Substitutions in a nanobody against a Psychrobacter DUF3969 protein

The starting design is a 126-residue nanobody (VHH) set against a largely helical site on a DUF3969 domain-containing protein from Psychrobacter. The structures and effects described here are predictions from a structural model, plausible but never checked by experiment.

Target sequence, possibly one domain of the protein: MNSNDMIVSTFLIGIIRLLRLGEISIDQAHFLIFCPGALSRIEENNDLKGLAPIITQALELEDILSILGIEKYQQELTQLEQILVKRLTFDGHEFL

Starting nanobody: QVQLQESGGGLVAAGGSLRLSCAASGNILSNHTMGWYRQAPGKERELVASILARGFTYYADSVKGRFTISRDNAKNTVYLAMASLKPEDTAVYYCAAAPRGRGLRRLLQREAVDYWGQGTQVTVSS

Predicted starting complex, target first:
């Protein structure tokens, strides 16, 4: 894992934590990163393309919240956070 | 040419069951939110069930508890199992696909739907 991947992974954990706490809305997160335009930019970047599955999963968060309700939405946010934390813990701690 | 192909329609007595199938081509299932619509004579087309790419489901109130949408990724197929059928369920049923990301919102609003099937007739006799 490279430093750009680590920086964006940490940013995504921050966004997900703010969503879980209710401090930002899903519309704000969509504007920032959970949108098709951001996914395209991540897919085109060799340093970041490993994050594409996480962004792809997050694209459905609005539907999950509006249809399945807050409990399922919080479960999805927790799952995404766990994926990102394991990604950083498993790979990123080997650097200096 | 044909991206979505429905099958399984037919005539059934009230209280009966049918299972509709929608065979999708390519990567449609993995990249789309899928829906089943119906259009009764003289009525507008309405969304009755939807399944997100990750498998979460939505049902219209009129069919909740009676209809079940499911997917089989290995067969690239979406199903609508219909039970306890009523004469008012008589309609042409359409499979549809909307892009992932707000896909259910798109299907509910009938906006930016990428693909439509040609429809299959379901007739429920009283």
């Amino acid at each position: 894992m490279n430093s750009n991947d680590m920086i964006v992974s940490t940013f995504l954990i921050g966004i997900i934590r703010l969503l879980r706490l209710g401090e930002i809305s899903i519309d704000q997160a969509h504007f920032l990163i959970f949108c098709p335009g951001a996914l395209s930019r991540i897919e085109e970047n060799n340093d970041l393309k490993g994050l594409a599955p996480i962004i792809t999963q997050a694209l459905e968060l609005e539907d999950i919240l509006s249809i399945l309700g807050i409990e399922k939405y919080q479960q999805e946010l927790t799952q995404l956070e766990q994926i990102l934390v394991k990604r950083l813990t498993f790979d990123g701690h080997e650097f200096l | 040419q044909v991206q979505l192909q429905e099958s399984g329609g037919g005539l059934v007595a009230a209280g009966g069951s049918l299972r509709l199938s929608c065979a999708a081509s390519g990567n449609i299932l993995s990249n789309h939110t899928m829906g089943w619509y119906r259009q009764a004579p003289g009525k507008e087309r309405e969304l009755v069930a939807s399944i997100l790419a990750r498998g979460f489901t939505y049902y219209a109130d009129s069919v909740k508890g009676r209809f079940t949408i499911s997917r089989d990724n290995a067969k690239n197929t979406v199903y609508l199992a219909m039970a306890s059928l009523k004469p008012e369920d008589t309609a042409v049923y359409y499979c549809a696909a909307a892009p992932r990301g707000r896909g259910l919102r798109r299907l509910l609003q009938r906006e930016a739907v990428d693909y439509w099937g040609q429809g299959t007739q379901v007739t429920v006799s009283s």

Numbering is sequential along each chain and follows no antibody scheme. In the binder's CDR2, L52 rests on target E60, and the backbones of A53 and R54 hydrogen bond to that same glutamate. R54 also reaches target Q57, E76 and Q79, while F56 and Y58 cover a hydrophobic patch formed by target I64, I67 and L68. In CDR3, R100, R102 and R105 pair with the target's acidic D27, E60 and E62, and the backbones of G103 and L104 hydrogen bond to target D63.

Each design is compared with the reference, the best design so far, which at first is the starting nanobody. Every substitution is in the binder.

The first design changes L to N at position 52, where the CDR2 leucine lies against target E60. In this variant, the predicted interaction with the target is weakened. The model finds no reliable placement for the binder. Asparagine is close to leucine in size but polar, so the loss of nonpolar surface is a likely cause.

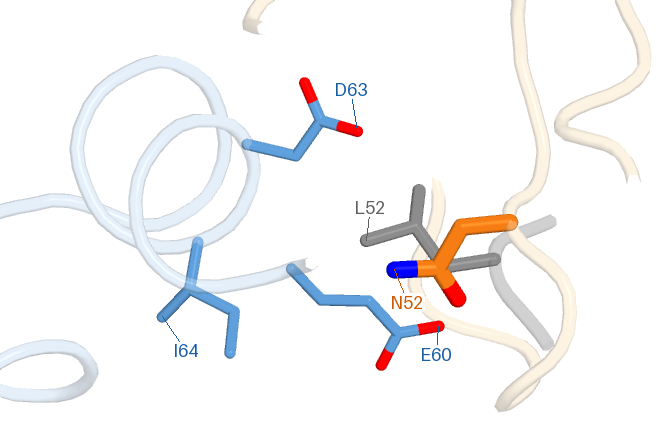
L to N at position 52 beside target E60, D63 and I64, with the old side chain gray, the new one orange and target residues blue. These views use one predicted model apiece and draw its polar contacts as dashes; the discussion ignores those that don't recur across predictions.

Next, the same leucine beside target E60 is changed from L to F. Introducing phenylalanine lowers the predicted affinity, and the complex is again uncertain. Hydrophobicity alone appears insufficient here, perhaps because a broad, rigid ring fits poorly in the leucine's space.

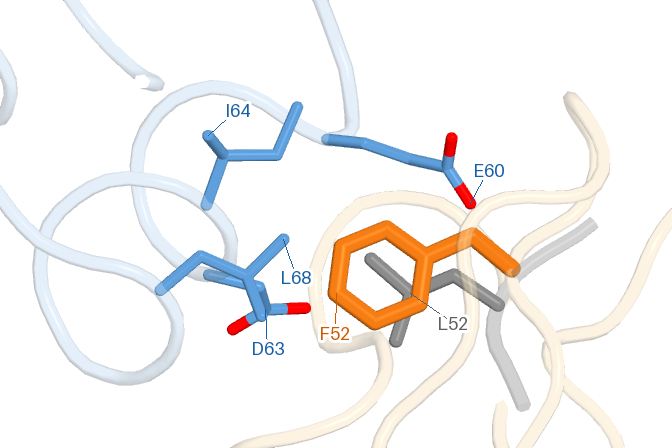
L to F at position 52, with target E60, D63, I64 and L68.

One residue along is A to F at position 53. The alanine meets target E60 through a backbone hydrogen bond. In terms of predicted binding, this is neither a gain nor a loss, and the reference stands. F53 keeps the bond and lies against target T56 and E60, while binder R100 loses touch with T56. One contact may simply replace another.

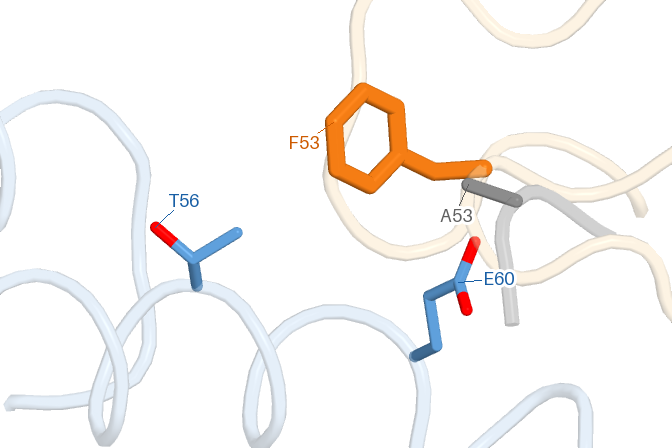
A to F at position 53, with target T56 and E60.

The following design has R to G at position 54. Besides its backbone bond to target E60, the arginine rests on Q57, forms a salt bridge with E76 and hydrogen bonds to Q79. The modelled interaction is preserved, and the reference stays. G54 only grazes target P53, T56 and Q57, and the binder shifts. Its R100 gains a salt bridge to target E43, Y58 moves from target I67 to L68, and R105 settles on I67. Binder F56 loses target L68, and R102 loses its bridge to D27. The rearrangement may compensate for the missing arginine.

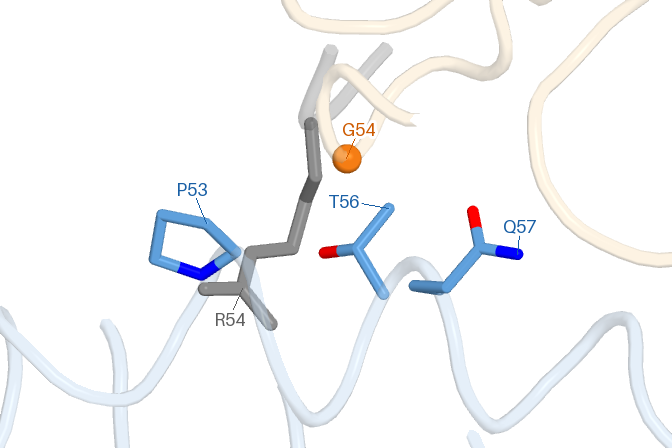
R to G at position 54, with the old binder laid onto the new pose beside target P53, T56 and Q57.

In CDR3, G to K at position 103 replaces a glycine whose backbone hydrogen bonds to target D63. Introducing lysine lowers the expected affinity and leaves the binder without a dependable pose. A positive charge would seem to suit this acidic surface, but the loop may need glycine's small size or backbone freedom.

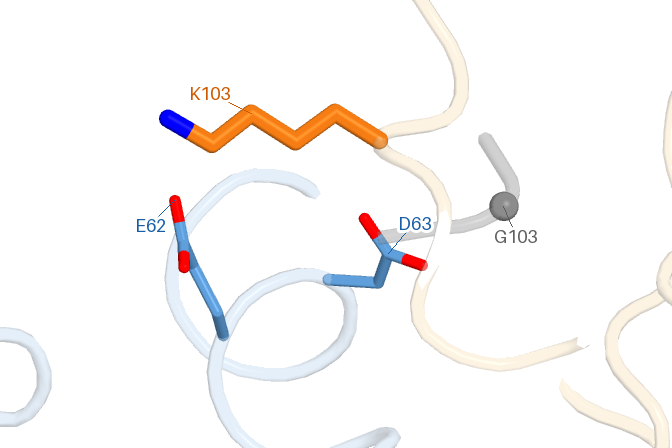
G to K at position 103, laid onto the reference pose near target E62 and D63.

R to K at position 100 alters a CDR3 arginine that lies along target T56 and E60 and forms a salt bridge with E60. For predicted binding, this is a step backward. No trustworthy complex emerges. Lysine keeps the charge, so the shape and packing of the side chain probably matter more than charge alone.

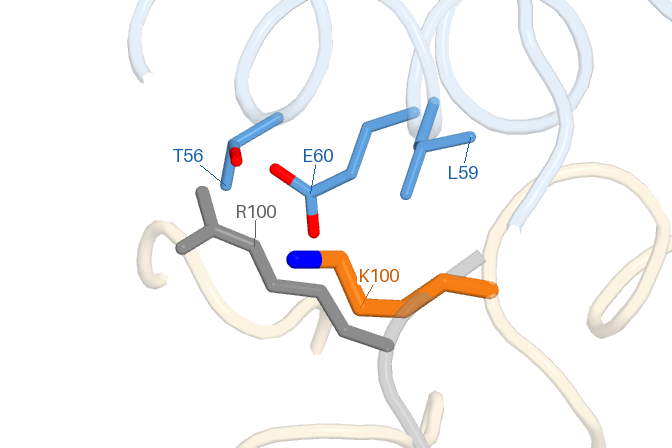
R to K at position 100, with target T56, L59 and E60.

The glycine bonded to target D63 is varied again, as G to N at position 103. The computed interaction is weakened, and the binder's placement is unresolved. A smaller, neutral side chain thus also does poorly, which supports the idea that there is little room here.

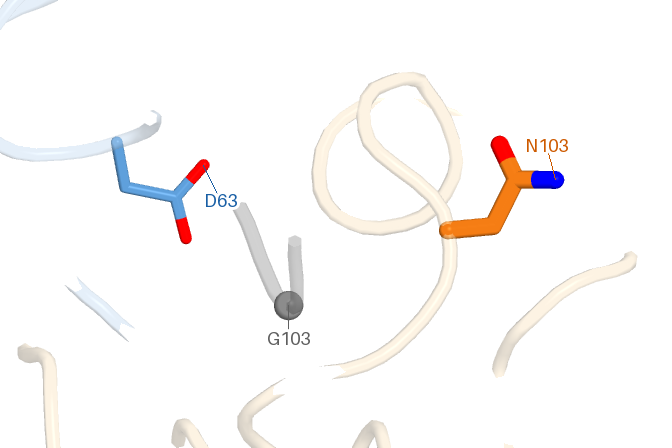
G to N at position 103, laid onto the reference pose near target D63.

Two substitutions come together next, Y to N at position 58 and G to R at position 103. The CDR2 tyrosine rests on target I67, and the glycine bonds to D63. Introducing the pair lowers predicted affinity, with no convincing pose. The result fits the other replacements of G103, but the lost aromatic ring could also contribute.

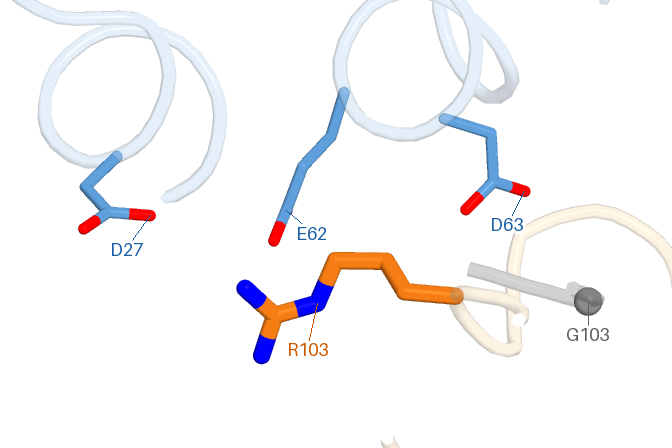
G to R at position 103, laid onto the reference pose near target D27, E62 and D63.

Another design pairs T to Y at position 33, in CDR1, with G to E at position 101, in CDR3. The old residues only brush target E60 and L59, respectively. In modelled binding, the pair falls behind the reference. The complex is poorly defined. Tyrosine may crowd the interface, or glutamate may be repelled by the acidic target, and this design cannot separate the two.

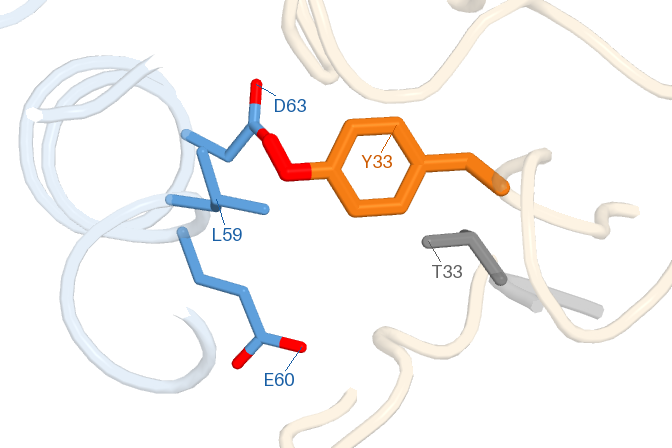
T to Y at position 33, with target L59, E60 and D63.

A to V at position 53 is then combined with L to F at position 104. The alanine's backbone bonds to target E60, while the CDR3 leucine bonds to D63 and lies against D63 and I67. The predicted interaction is greatly strengthened, and this design becomes the reference. Both backbone bonds survive, and F104 extends its contact to target S66. Binder R105 adds a salt bridge to target D27 and leans on E62, while binder R54, F56 and R100 give up contacts with target Q79, E76 and T56, respectively. Broader coverage of the helix by the ring is a plausible explanation, but neither substitution is tested alone.

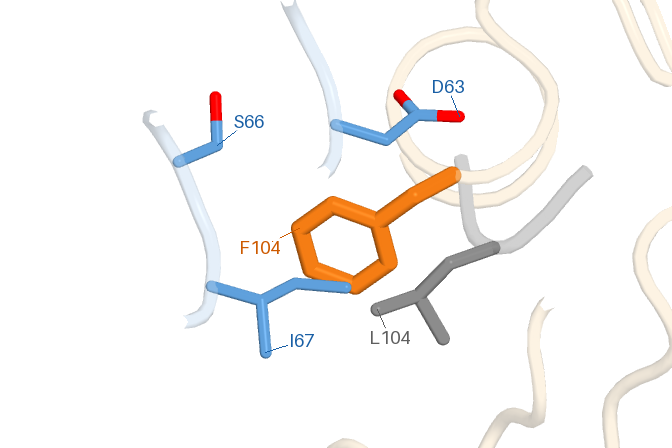
L to F at position 104, with target D63, S66 and I67.

On this background comes R to Y at position 102. The CDR3 arginine forms salt bridges with target D27 and E62, rests on H30 and makes a backbone-to-backbone hydrogen bond with L59. Introducing tyrosine sharply lowers predicted affinity. The model cannot place the binder reliably, probably because a neutral ring cannot replace a charge held between two carboxylates.

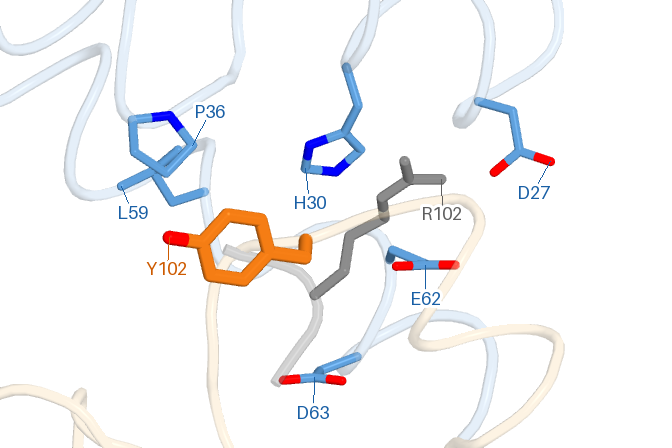
R to Y at position 102, with target D27, H30, L59 and E62.

The next design combines L to E at position 52 with R to K at position 54. In the current reference, the leucine touches target E60, D63 and I67, and the arginine contacts Q57, E60 and E76. For predicted binding, this is a large step backward, with no settled pose. A glutamate beside two target acids is the likelier culprit, since position 54 earlier tolerates glycine, but the lysine's share is unknown.

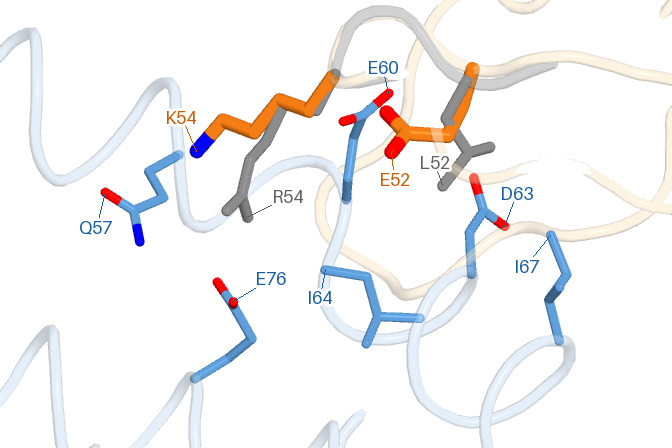
L to E at position 52 and R to K at position 54, laid onto the reference pose near target Q57, E60, D63 and E76.

L to I at position 52 swaps the leucine lying on target E60, D63 and I67 for its isomer. The modelled interaction is preserved, and the reference is kept. I52 still touches E60 and D63 but not I67, and binder R105 loses its packing on target E62 and its backbone bond to D63. Taken together, the variants at this position suggest a preference for a medium-sized aliphatic side chain.

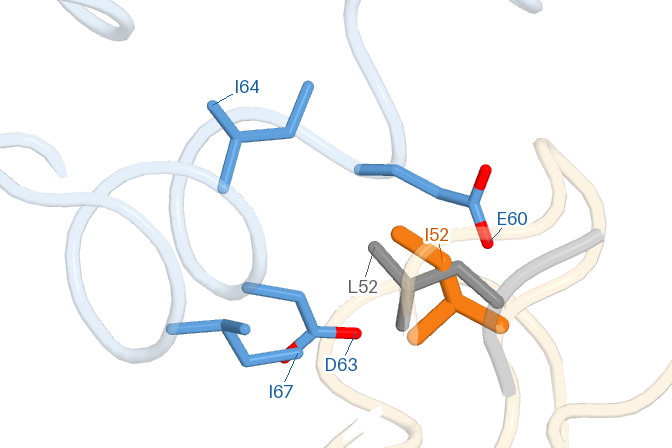
L to I at position 52, with target E60, D63, I64 and I67.

R to M at position 100 replaces an arginine that now lies against target L59 and E60 without its original salt bridge. Introducing methionine raises predicted affinity, and the substitution joins V53 and F104 in the reference. M100 contacts target T56 as well as L59 and E60, although binder R105 stops leaning on target E62. A long, uncharged side chain probably packs here without the cost of partly burying a charge, which would also fit the lysine result.

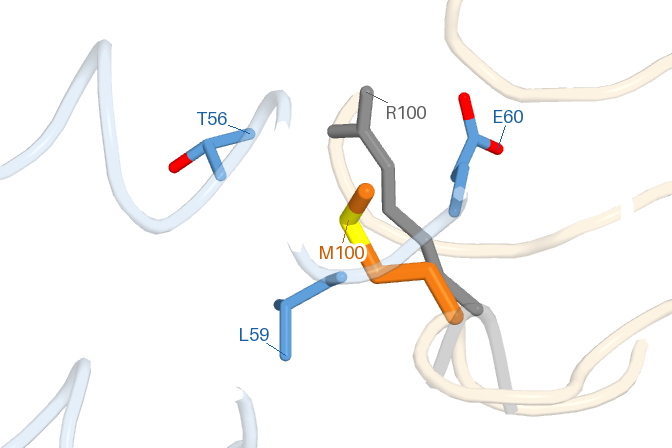
R to M at position 100, with target T56, L59 and E60.

V to R at position 53 changes a valine that meets target E60 through its backbone. In expected binding, this is a major setback relative to the reference. No pose is well supported, so contacts offer no explanation. Alanine, valine and phenylalanine are all accommodated, suggesting that the position prefers nonpolar residues despite the neighbouring acid.

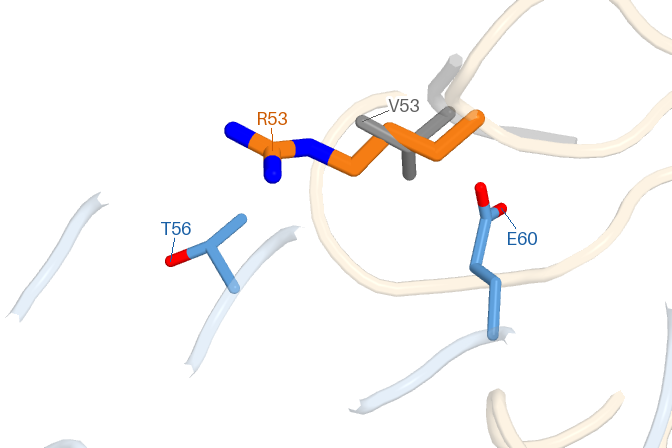
V to R at position 53, with target T56 and E60.

Y to Q at position 58 replaces the tyrosine resting on target I67. The computed interaction is greatly weakened. Q58 still touches I67, but binder L52 loses that residue, F104 loses target S66, and R105 loses its backbone bond to D63. New contacts from binder V53 to target E60 and from R102 to D63 do not compensate. The ring may support the packing around I67, though these modest changes do not fully explain so large a drop.

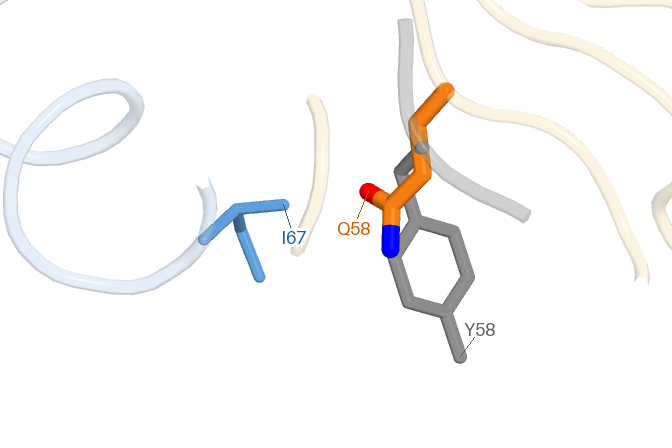
Y to Q at position 58, with target I67.

M to A at position 100 shortens the side chain spanning target T56, L59 and E60. Introducing alanine lowers predicted affinity substantially. A100 hardly reaches L59 and E60. Binder V53 gains contact with target E60, but R102 loses its salt bridge to E62 and R105 its backbone bond to D63. Methionine's benefit therefore seems to depend on filling this space, which may also steady the rest of CDR3.

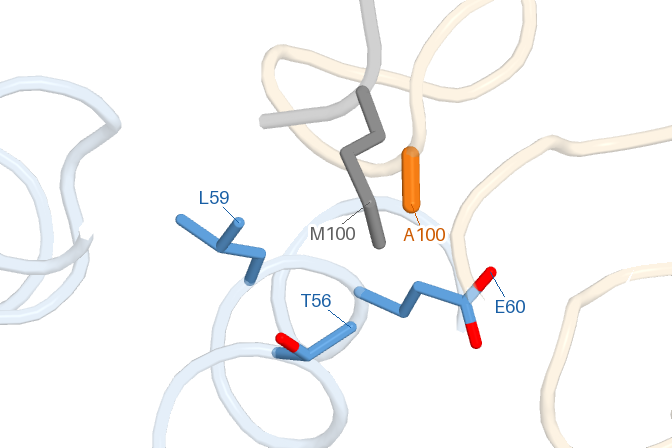
M to A at position 100, with target T56, L59 and E60.

G to Y at position 101 replaces the glycine that just skims target L59. In terms of predicted binding, this is an improvement, and the design becomes the reference. Y101 lies against target H30 and the loop-to-helix residues C35 and P36. Binder F56 regains target E76, and R102 forms its backbone bond with L59 again. The ring probably covers surface that glycine leaves unused, without the negative charge of the glutamate tried earlier.

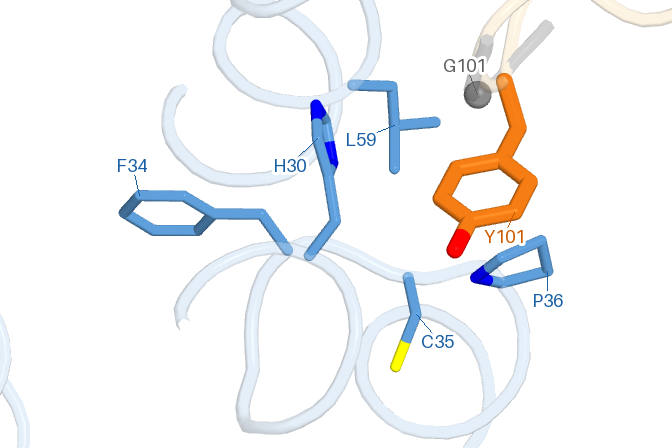
G to Y at position 101, with target H30, F34, C35, P36 and L59.

R to E at position 102 is paired with F to K at position 104. The arginine bridges target D27 and E62, and the phenylalanine covers D63, S66 and I67. The predicted interaction is severely weakened, and the model gives no credible pose. Charge reversal between two acids and loss of the ring are both plausible causes, and their effects cannot be separated.

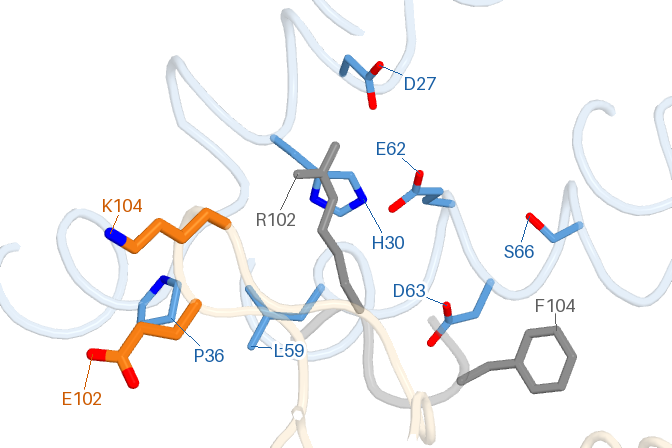
R to E at position 102 and F to K at position 104, laid onto the reference pose near target D27, H30, E62, D63 and S66.

The best design overall carries A to V at position 53, R to M at position 100, G to Y at position 101 and L to F at position 104. It is predicted to bind far better than the start, and its interface is modelled with confidence.

Final nanobody: QVQLQESGGGLVAAGGSLRLSCAASGNILSNHTMGWYRQAPGKERELVASILVRGFTYYADSVKGRFTISRDNAKNTVYLAMASLKPEDTAVYYCAAAPMYRGFRRLLQREAVDYWGQGTQVTVSS

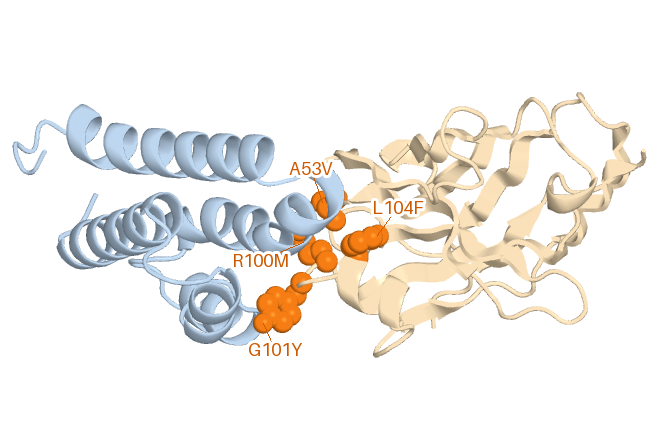
The final complex, with the target pale blue, the binder pale orange and the side chains that differ from the start as orange spheres.

For this target, the predictions favor a binder that combines well-placed positive charge with nonpolar packing. In CDR3, R102 and R105 pair with target D27 and E62, though R105 is never varied. Position 100 suits a long, uncharged side chain across target T56, L59 and E60, and position 101 an aromatic ring against H30, C35 and P36. Glycine is preferred at position 103, where the backbone bonds to target D63. Phenylalanine at 104 covers target S66 and I67, with its benefit seen only alongside V53.

In CDR2, the predictions favor leucine or isoleucine at position 52, a nonpolar residue at 53 and tyrosine at 58 over target I67. The unvaried F56 covers target I64 and L68, while position 54 appears more forgiving. They argue against polar or aromatic residues at 52, alanine at 100, any of the tested side chains at 103, and giving up R102. They also argue against treating the acidic surface as a general invitation for positive charge, since arginine at 53 and lysine at 100 or 103 all reduce predicted binding.